# Single substitutions in a nanobody against the CheW-like domain of CheA

Target, the CheW-like domain of chemotaxis protein CheA from Rhizobium meliloti: VLDGMVVTVANQTLVVPLTAIVETLQPEASAIHSFGSSQRLISIRDSFCPLVDVGRILNFRGAQANPVEGVALLVESEGGGQRALMVDAIQGQRQVVIKSLEANYTHVPGIAAATILGDGRVALILDVDAIVAASRG

Starting binder, a nanobody (VHH): DVQLVESGGGLVQPGGSLRLSCVASGFPIEVFRMGWVRQAPGKGLEWVSEIDIKGNTYYADSVKGRFAISRDNAKNTLYLQMNRLKPEDTAVYYCARGEYRRGDFKYAGQGTQVTVSS

The predicted pose of the binder on its target:
């Protein structure tokens, strides 16, 4: 059983473990800063936090998402450091039961497991540490 | 698109209780930090209470032990149970949606008046 935030990314339903989430943010254009060719940061109070385009990392879309059209989840990885995960929308919080379709053979980078929501939809449980690691790349 | 509507205020004697409600629209209430602030006559805004996305609750020292914040996600409604009310609790109470840090609110409703008087 996992408490998670149910989100939408490129028309896919994902679950982000609630324990990994520090805060939710509604990005404003004035808080977004671009550096170099592809690095984006979001300013939060007196510091900056890397933006992570979940849809691009998971290969759900090719184009960069516009952060102000969605929501950011401020997460903290096991290895330390905070990242702001860009998602398109947040549907709510759910307790979910982890389902392994084929436990030892399910290997999708950035996805830890799957679940079936109460309405019958299949949702993929995000591996936050893997997403953060992939964003460094 | 984001709308917060407070209700439940009124006139109450010292020692009494009230429960404030805040119906949210435009977002699921459990996905953002939510809270209550108040403004007494002739005073600035005072932070009262917050509930974060994980359900942890926080209170100003002046109300700790007397007030309880909660939410009902099915009704998309935030509550503030106010017990043992004092004349100094007299204020307009606003429901608010927060940002990253506590007390940093971005959206608020129009407020509901609470008057504690004999």
């Amino acid at each position: 059983v996992l408490d998670g935030m149910v989100v939408t990314v490129a028309n896919q339903t994902l679950v982000v473990p609630l324990t990994a989430i520090v805060e939710t943010l509604q990005p404003e254009a004035s808080a977004i800063h671009s550096f170099g060719s592809s690095q984006r940061l979001i300013s939060i109070r007196d510091s900056f936090c890397p933006l992570v385009d979940v849809g691009r990392i998971l290969n759900f879309r090719g184009a960069q998402a516009n952060p102000v059209e969605g929501v950011a989840l401020l997460v903290e990885s096991e290895g330390g450091g905070q990242r702001a995960l860009m998602v398109d929308a947040i549907q709510g919080q759910r307790q979910v039961v982890i389902k392994s379709l084929e436990a030892n053979y399910t290997h999708v980078p950035g996805i830890a497991a799957a679940t079936i929501l109460g309405d019958g939809r299949v949702a993929l449980i995000l591996d936050v540490d893997a997403i953060v690691a992939a964003s460094r790349g | 698109d984001v709308q917060l509507v407070e209700s439940g205020g009124g006139l109450v004697q010292p020692g009494g209780s009230l429960r404030l409600s805040c119906v949210a629209s435009g977002f699921p209430i459990e996905v953002f930090r939510m809270g209550w602030v108040r403004q007494a006559p002739g005073k600035g805004l005072e932070w009262v209470s917050e509930i974060d996305i994980k359900g942890n609750t926080y209170y100003a020292d002046s109300v700790k032990g007397r007030f309880a914040i909660s939410r009902d996600n099915a009704k998309n409604t935030l509550y503030l149970q106010m017990n043992r009310l004092k004349p100094e609790d007299t204020a307009v109470y606003y429901c608010a949606r927060g940002e990253y840090r506590r007390g940093d609110f971005k959206y608020a409703g129009q407020g509901t008046q609470v008057t504690v008087s004999s």

The site centers on the target's V22–L25 and I90–Q93 strands, together with strand residues M5 and I44, helix residue L18, and loop residues I21 and R45. In the starting complex, binder residues 30–33 span the two strands, I53 and K54 lie toward target I21, and Y100 and R101 reach target R45. Binder R33 and K106 form salt bridges with target E23 and E28, respectively. Numbering is sequential along each chain and follows no antibody scheme.

All structures and changes in binding described here are computed, not measured. Each round makes one substitution in the baseline, the best design up to that point.

Round 1. E30Y replaces a binder glutamate that rests against target Q93 and hydrogen-bonds to it through both backbone and side chain. Predicted affinity falls sharply, and the starting design remains the baseline. The variant cannot be placed reliably on the target, so its contacts are unknown. A rigid aromatic ring may be hard to accommodate beside this strand.

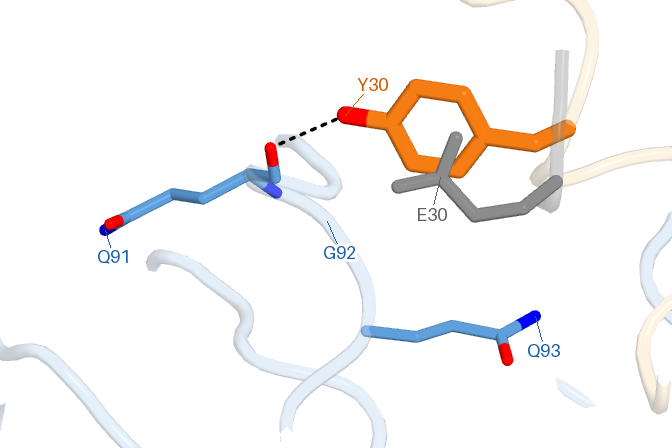
E30Y beside target Q91, G92 and Q93, with the old side chain in gray, the new one in orange and target residues in blue. In every panel, a dashed line is a polar contact in that particular model; some don't hold up in repeat predictions, and the text doesn't count them.

Round 2. K54H changes a lysine that touches target L18 and hydrogen-bonds to the backbone of target I21. The variant is a slightly better predicted binder and becomes the baseline. H54 keeps both contacts and adds a hydrogen bond to the L18 backbone, while binder D104 gains a salt bridge with target R45. The compact imidazole ring may suit these backbone groups better than a flexible lysine does.

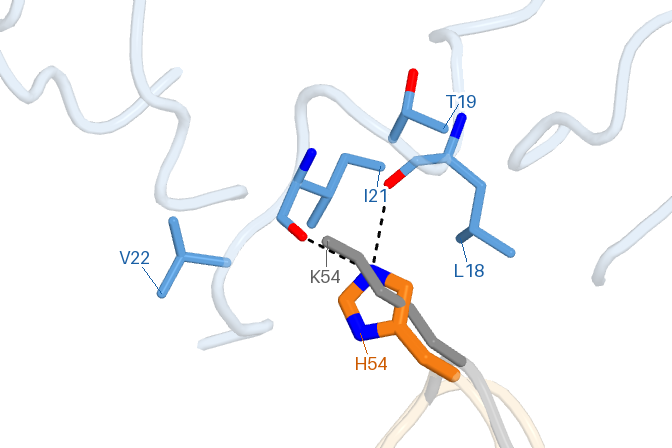
K54H with target L18, T19, I21 and V22.

Round 3. E30S shortens the glutamate, which in this baseline touches target Q93 but hydrogen-bonds to it only through the binder backbone. Predicted affinity is essentially unchanged, and E30 stays. Serine preserves both interactions, suggesting that neither requires a long, acidic side chain. Elsewhere, binder I53 meets target E23, and at target R45 a contact from Y100 replaces the D104 salt bridge.

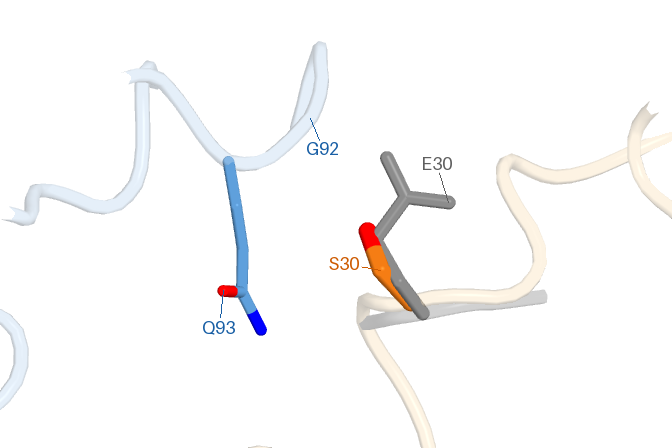
E30S beside target G92 and Q93.

Round 4. V31L enlarges a valine that nestles against target M5, I90 and G92 while its backbone hydrogen-bonds to target T24. The result is a far poorer predicted binder and is discarded. No dependable bound arrangement emerges. Leucine is also hydrophobic, so the likely problem is a shape too large for the space.

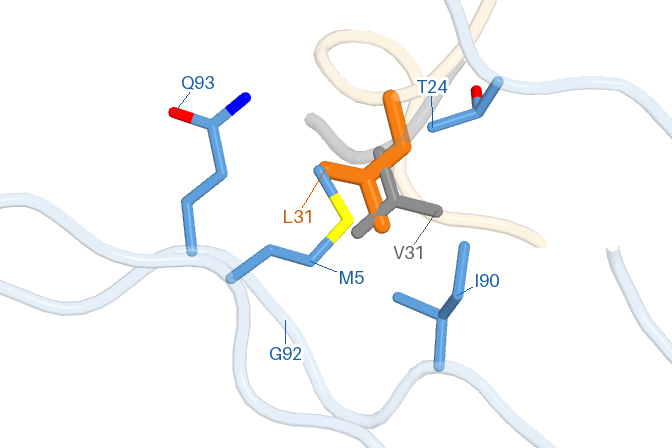
V31L among target M5, T24, I90, G92 and Q93.

Round 5. Y100M replaces a tyrosine whose only steady partner in this baseline is target L25. Predicted affinity rises, and Y100M joins K54H in the baseline. M100 itself makes no persistent contact, but binder F32 now touches target V71 and binder I53 touches target T24. Binder E99 gives up a hydrogen bond to target Q26 and takes over the R45 salt bridge from D104. The benefit seems indirect: removing the ring may let the binder settle differently.

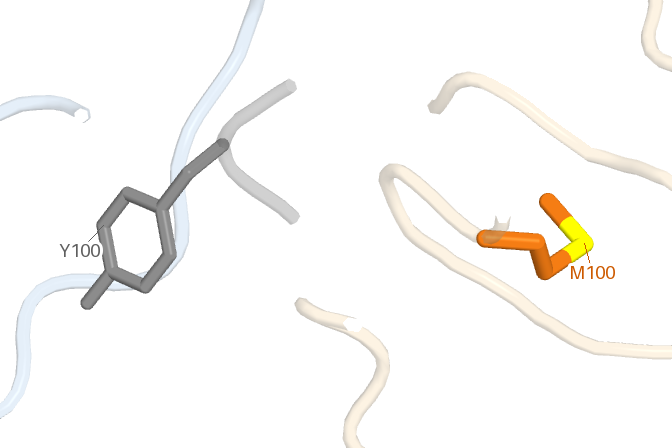
Y100M, with the old binder laid onto the new pose and no target residue near enough to draw.

Round 6. I29V trims a binder residue that has no stable contact with the target. Predicted affinity falls slightly, so I29 is retained. Valine makes no such contact either. Binder M100 and R101 gain contacts, while F32, R33 and I53 lose their packing against target V71, E23 and T24, respectively. I29 may help shape the binding loop from within.

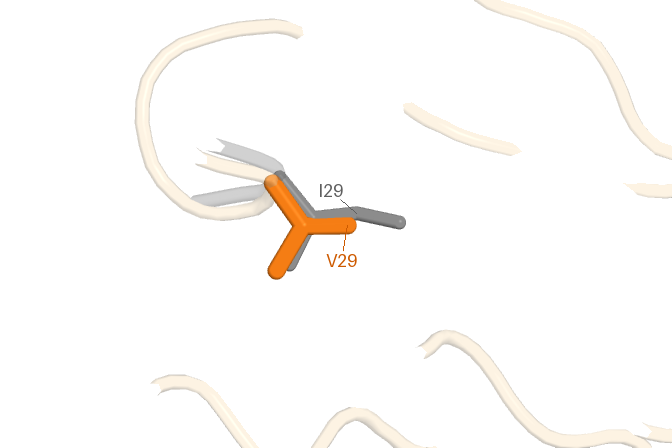
I29V, with no target residue near enough to draw.

Round 7. E30T puts threonine in place of the glutamate, which now again hydrogen-bonds to target Q93 through both backbone and side chain. This is a poorer predicted binder, and the baseline stands. T30 keeps the backbone bond and the packing but lacks the side-chain bond. The F32, R33 and I53 contacts lost in round 6 disappear again, although E99 and M100 gain others. Since serine is tolerated, threonine's branching next to the backbone may be what disturbs the loop.

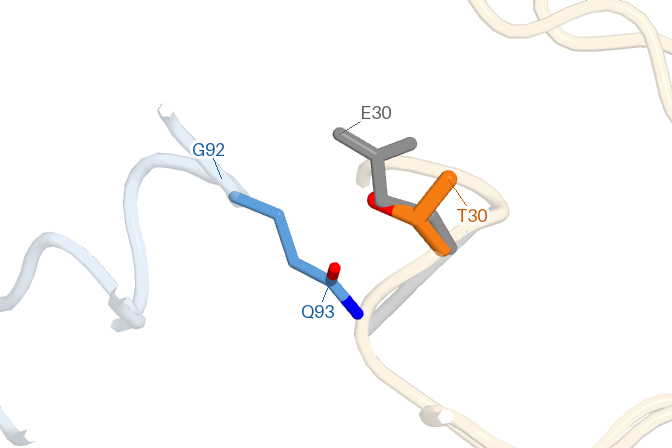
E30T beside target G92 and Q93.

Round 8. P28Y replaces a proline that only grazes target I90 and Q91. Predicted affinity falls, and proline stays. Y28 lies against Q91, but binder E30 loses its bond to the target Q93 backbone, and F32 and I53 part from target V71 and T24. The new contact probably fails to make up for the loop restraint that proline supplies.

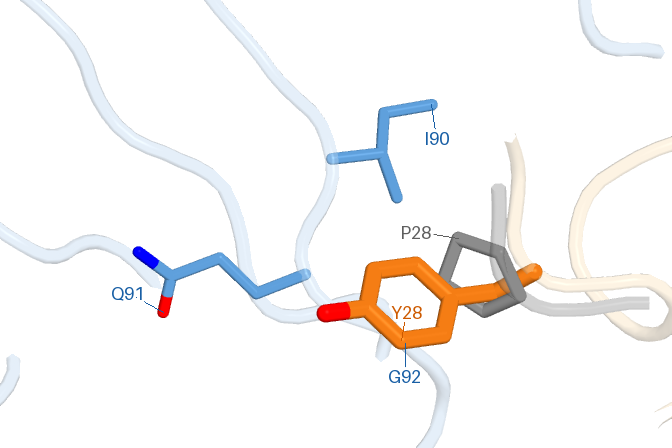
P28Y with target I90, Q91 and G92.

Round 9. E30L exchanges the glutamate that touches and hydrogen-bonds to target Q93 for a nonpolar residue. Predicted affinity holds about level, and the substitution is not adopted. L30 retains the backbone bond and the contact with Q93. Leucine cannot form the side-chain hydrogen bond, which suggests that this bond contributes little.

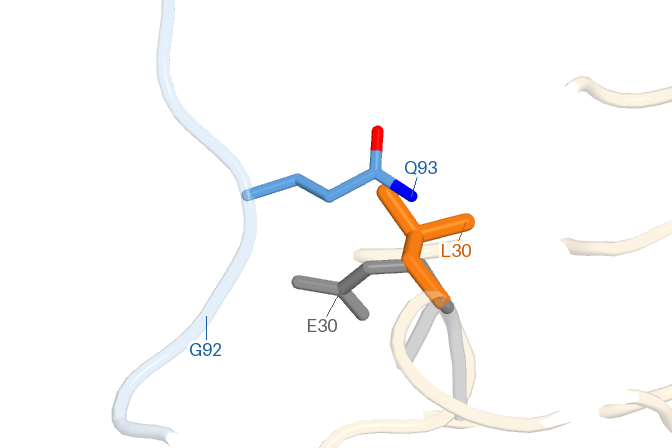
E30L beside target G92 and Q93.

Round 10. R101G removes the side chain of an arginine that has no lasting target contact in this baseline. The variant is a better predicted binder, and R101G is carried forward with K54H and Y100M. G101 only brushes target E23 and L25, but its neighbors engage. E99 forms a backbone-to-backbone hydrogen bond with target Q26, M100 reaches target I42, and the R102 backbone bonds to target R45. The E99 salt bridge is lost, along with the F32 and I53 contacts gained in round 5. Glycine's flexibility may let the loop fit more closely, and less positive charge near R45 may also help.

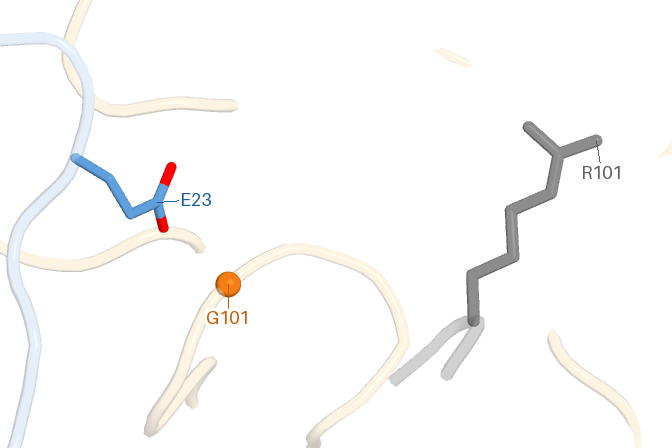
R101G near target E23, with the old binder laid onto the new pose.

Round 11. I53Y alters an isoleucine that sits against target I21 and hydrogen-bonds through its backbone to target Q93. Predicted affinity falls steeply, and I53 is kept. The modelled complex is too uncertain to assign contacts. Tyrosine plausibly needs more room than this part of the site offers.

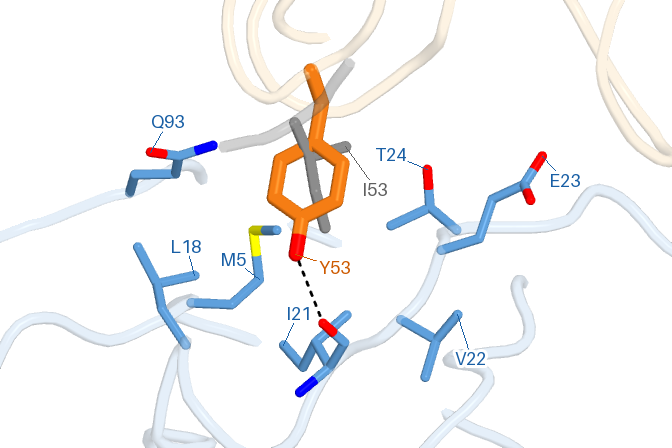
I53Y among target M5, L18, I21–T24 and Q93.

Round 12. M100F puts an aromatic ring where methionine now contacts target L25 and I42. A far poorer predicted binder results, leaving the baseline as it is. F100 finds no steady partner, and the hydrogen bonds from binder H54, E99 and R102 to target L18, Q26 and R45 are lost. R102 also comes to lie against the like-charged R45. A rigid ring apparently cannot fit where flexible methionine does without displacing the loop.

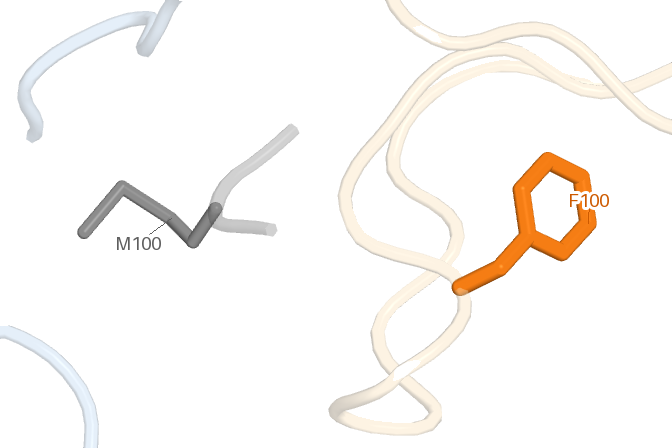
M100F, with the old binder laid onto the new pose and no target residue near enough to draw.

Round 13. V31I adds one carbon to the valine seated against target M5, I90 and G92. Predicted affinity falls, and valine remains. I31 keeps all these partners and the backbone bond to target T24, so its own contacts do not explain the decline. Binder P28 loses contact with G92, which, together with round 4, suggests crowding.

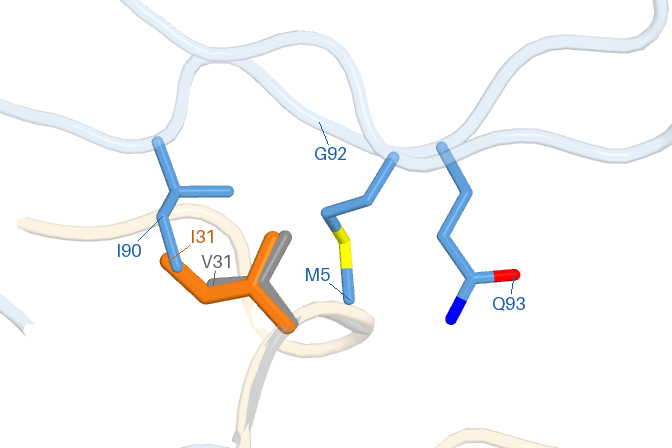
V31I among target M5, I90, G92 and Q93.

Round 14. R102W replaces the arginine whose backbone hydrogen-bonds to target R45. The variant is a much poorer predicted binder and is set aside. W102 lies against R45, but the backbone bond is gone, as are the H54 bond to target L18 and the P28 contact with target G92. Tryptophan often pairs well with arginine, but here its bulk may shift the binder away from more useful interactions.

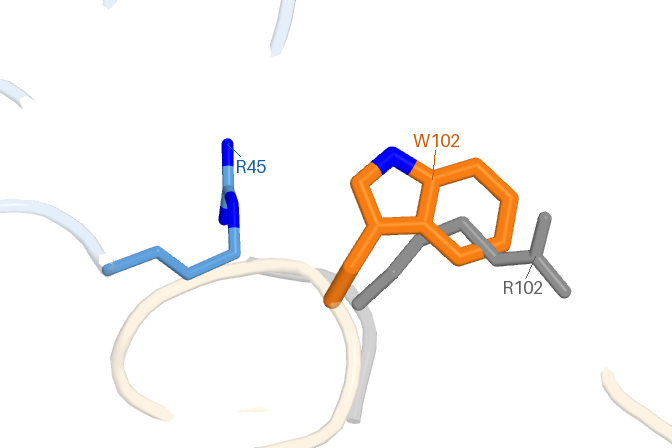
R102W beside target R45.

Round 15. H54S shrinks the histidine that touches target L18 and V22 and hydrogen-bonds to the L18 and I21 backbones. Predicted affinity falls, so H54 is retained. S54 makes only glancing contact with L18 and forms neither bond. Serine is probably too short to reach these backbone groups.

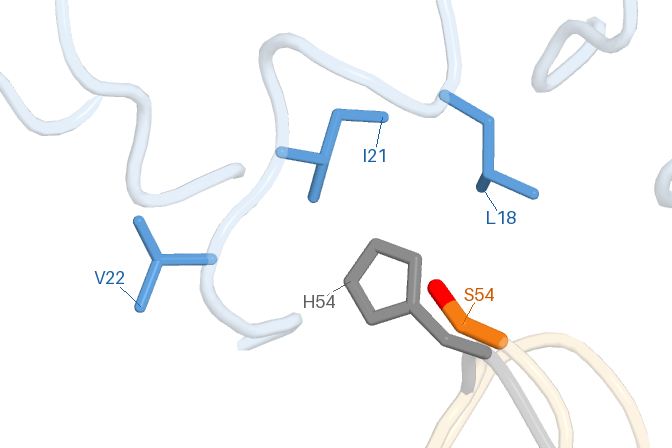
H54S with target L18, I21 and V22.

Round 16. E30D keeps the charge but shortens the side chain that touches target Q93 and bonds to its backbone. There is no appreciable change in predicted affinity, and the baseline keeps E30. D30 loses the side-chain bond but preserves the packing and its own backbone bond, again suggesting that the side-chain bond is dispensable.

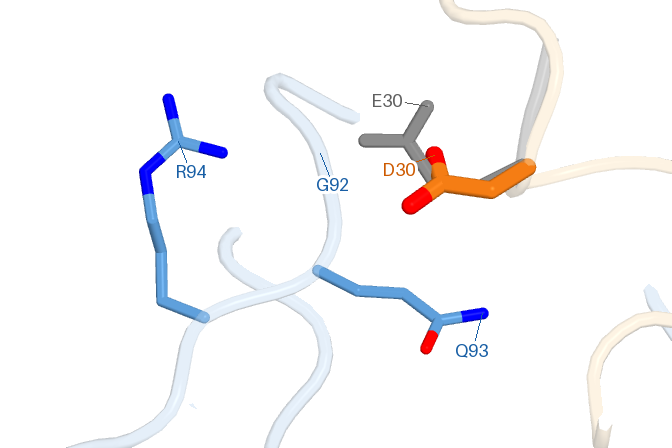
E30D beside target G92, Q93 and R94.

Round 17. M100Y restores the original tyrosine in place of the methionine lying against target L25 and I42. Predicted affinity falls by a large margin, and M100 stays. Y100 contacts target L25, I44 and R45, but the backbones of binder E99 and R102 lose their bonds to target Q26 and R45. E99 bonds to Q26 through its side chain instead. As with phenylalanine, the ring seems incompatible with the loop arrangement that accompanies G101, even though it finds partners of its own.

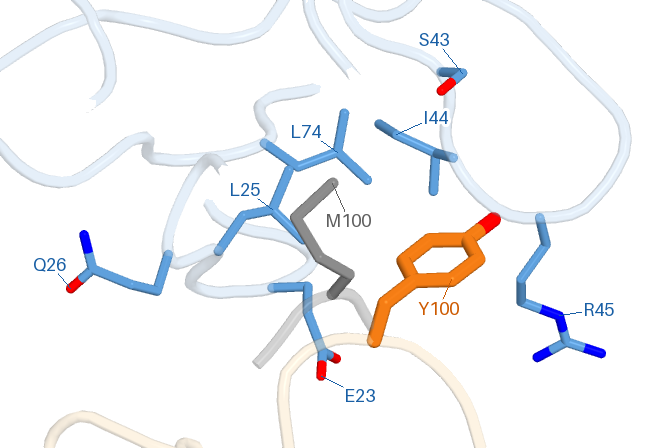
M100Y among target E23, L25, Q26, S43–R45 and L74.

The best design overall is K54H/Y100M/R101G, a far better predicted binder than the starting nanobody, with a confidently modelled interface.

Final sequence: DVQLVESGGGLVQPGGSLRLSCVASGFPIEVFRMGWVRQAPGKGLEWVSEIDIHGNTYYADSVKGRFAISRDNAKNTLYLQMNRLKPEDTAVYYCARGEMGRGDFKYAGQGTQVTVSS

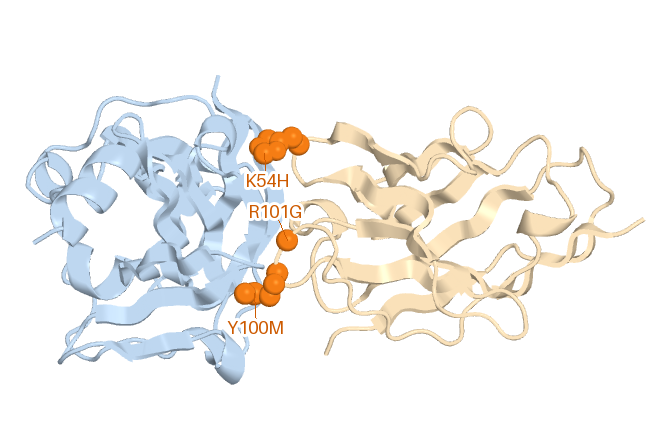
The whole final complex, with the target in pale blue, the binder in pale orange and the side chains at K54H/Y100M/R101G as orange spheres.

The predictions favor a binder with compact aliphatic side chains at the center of the site: V31 against target M5, I90 and G92, and I53 against target I21. Binder F32 on target T24 and the salt bridge from binder R33 to target E23 also carry the interface, though neither position is varied here. At binder position 54, histidine reaches the target backbone at L18 and I21, and is favored slightly over lysine and clearly over serine. Position 30 appears to act mainly through its backbone and accepts glutamate, aspartate, serine or leucine.

Toward target L25, Q26, I42 and R45, the predictions favor a pliable binder loop, with a flexible hydrophobic side chain at 100, glycine at 101, and backbone hydrogen bonds from E99 and R102. They disfavor enlarging V31, placing threonine at 30 and, mildly, shortening I29. Most consistently, they disfavor the large aromatic side chains tried at binder positions 28, 30, 53, 100 and 102, even where the ring makes a new contact.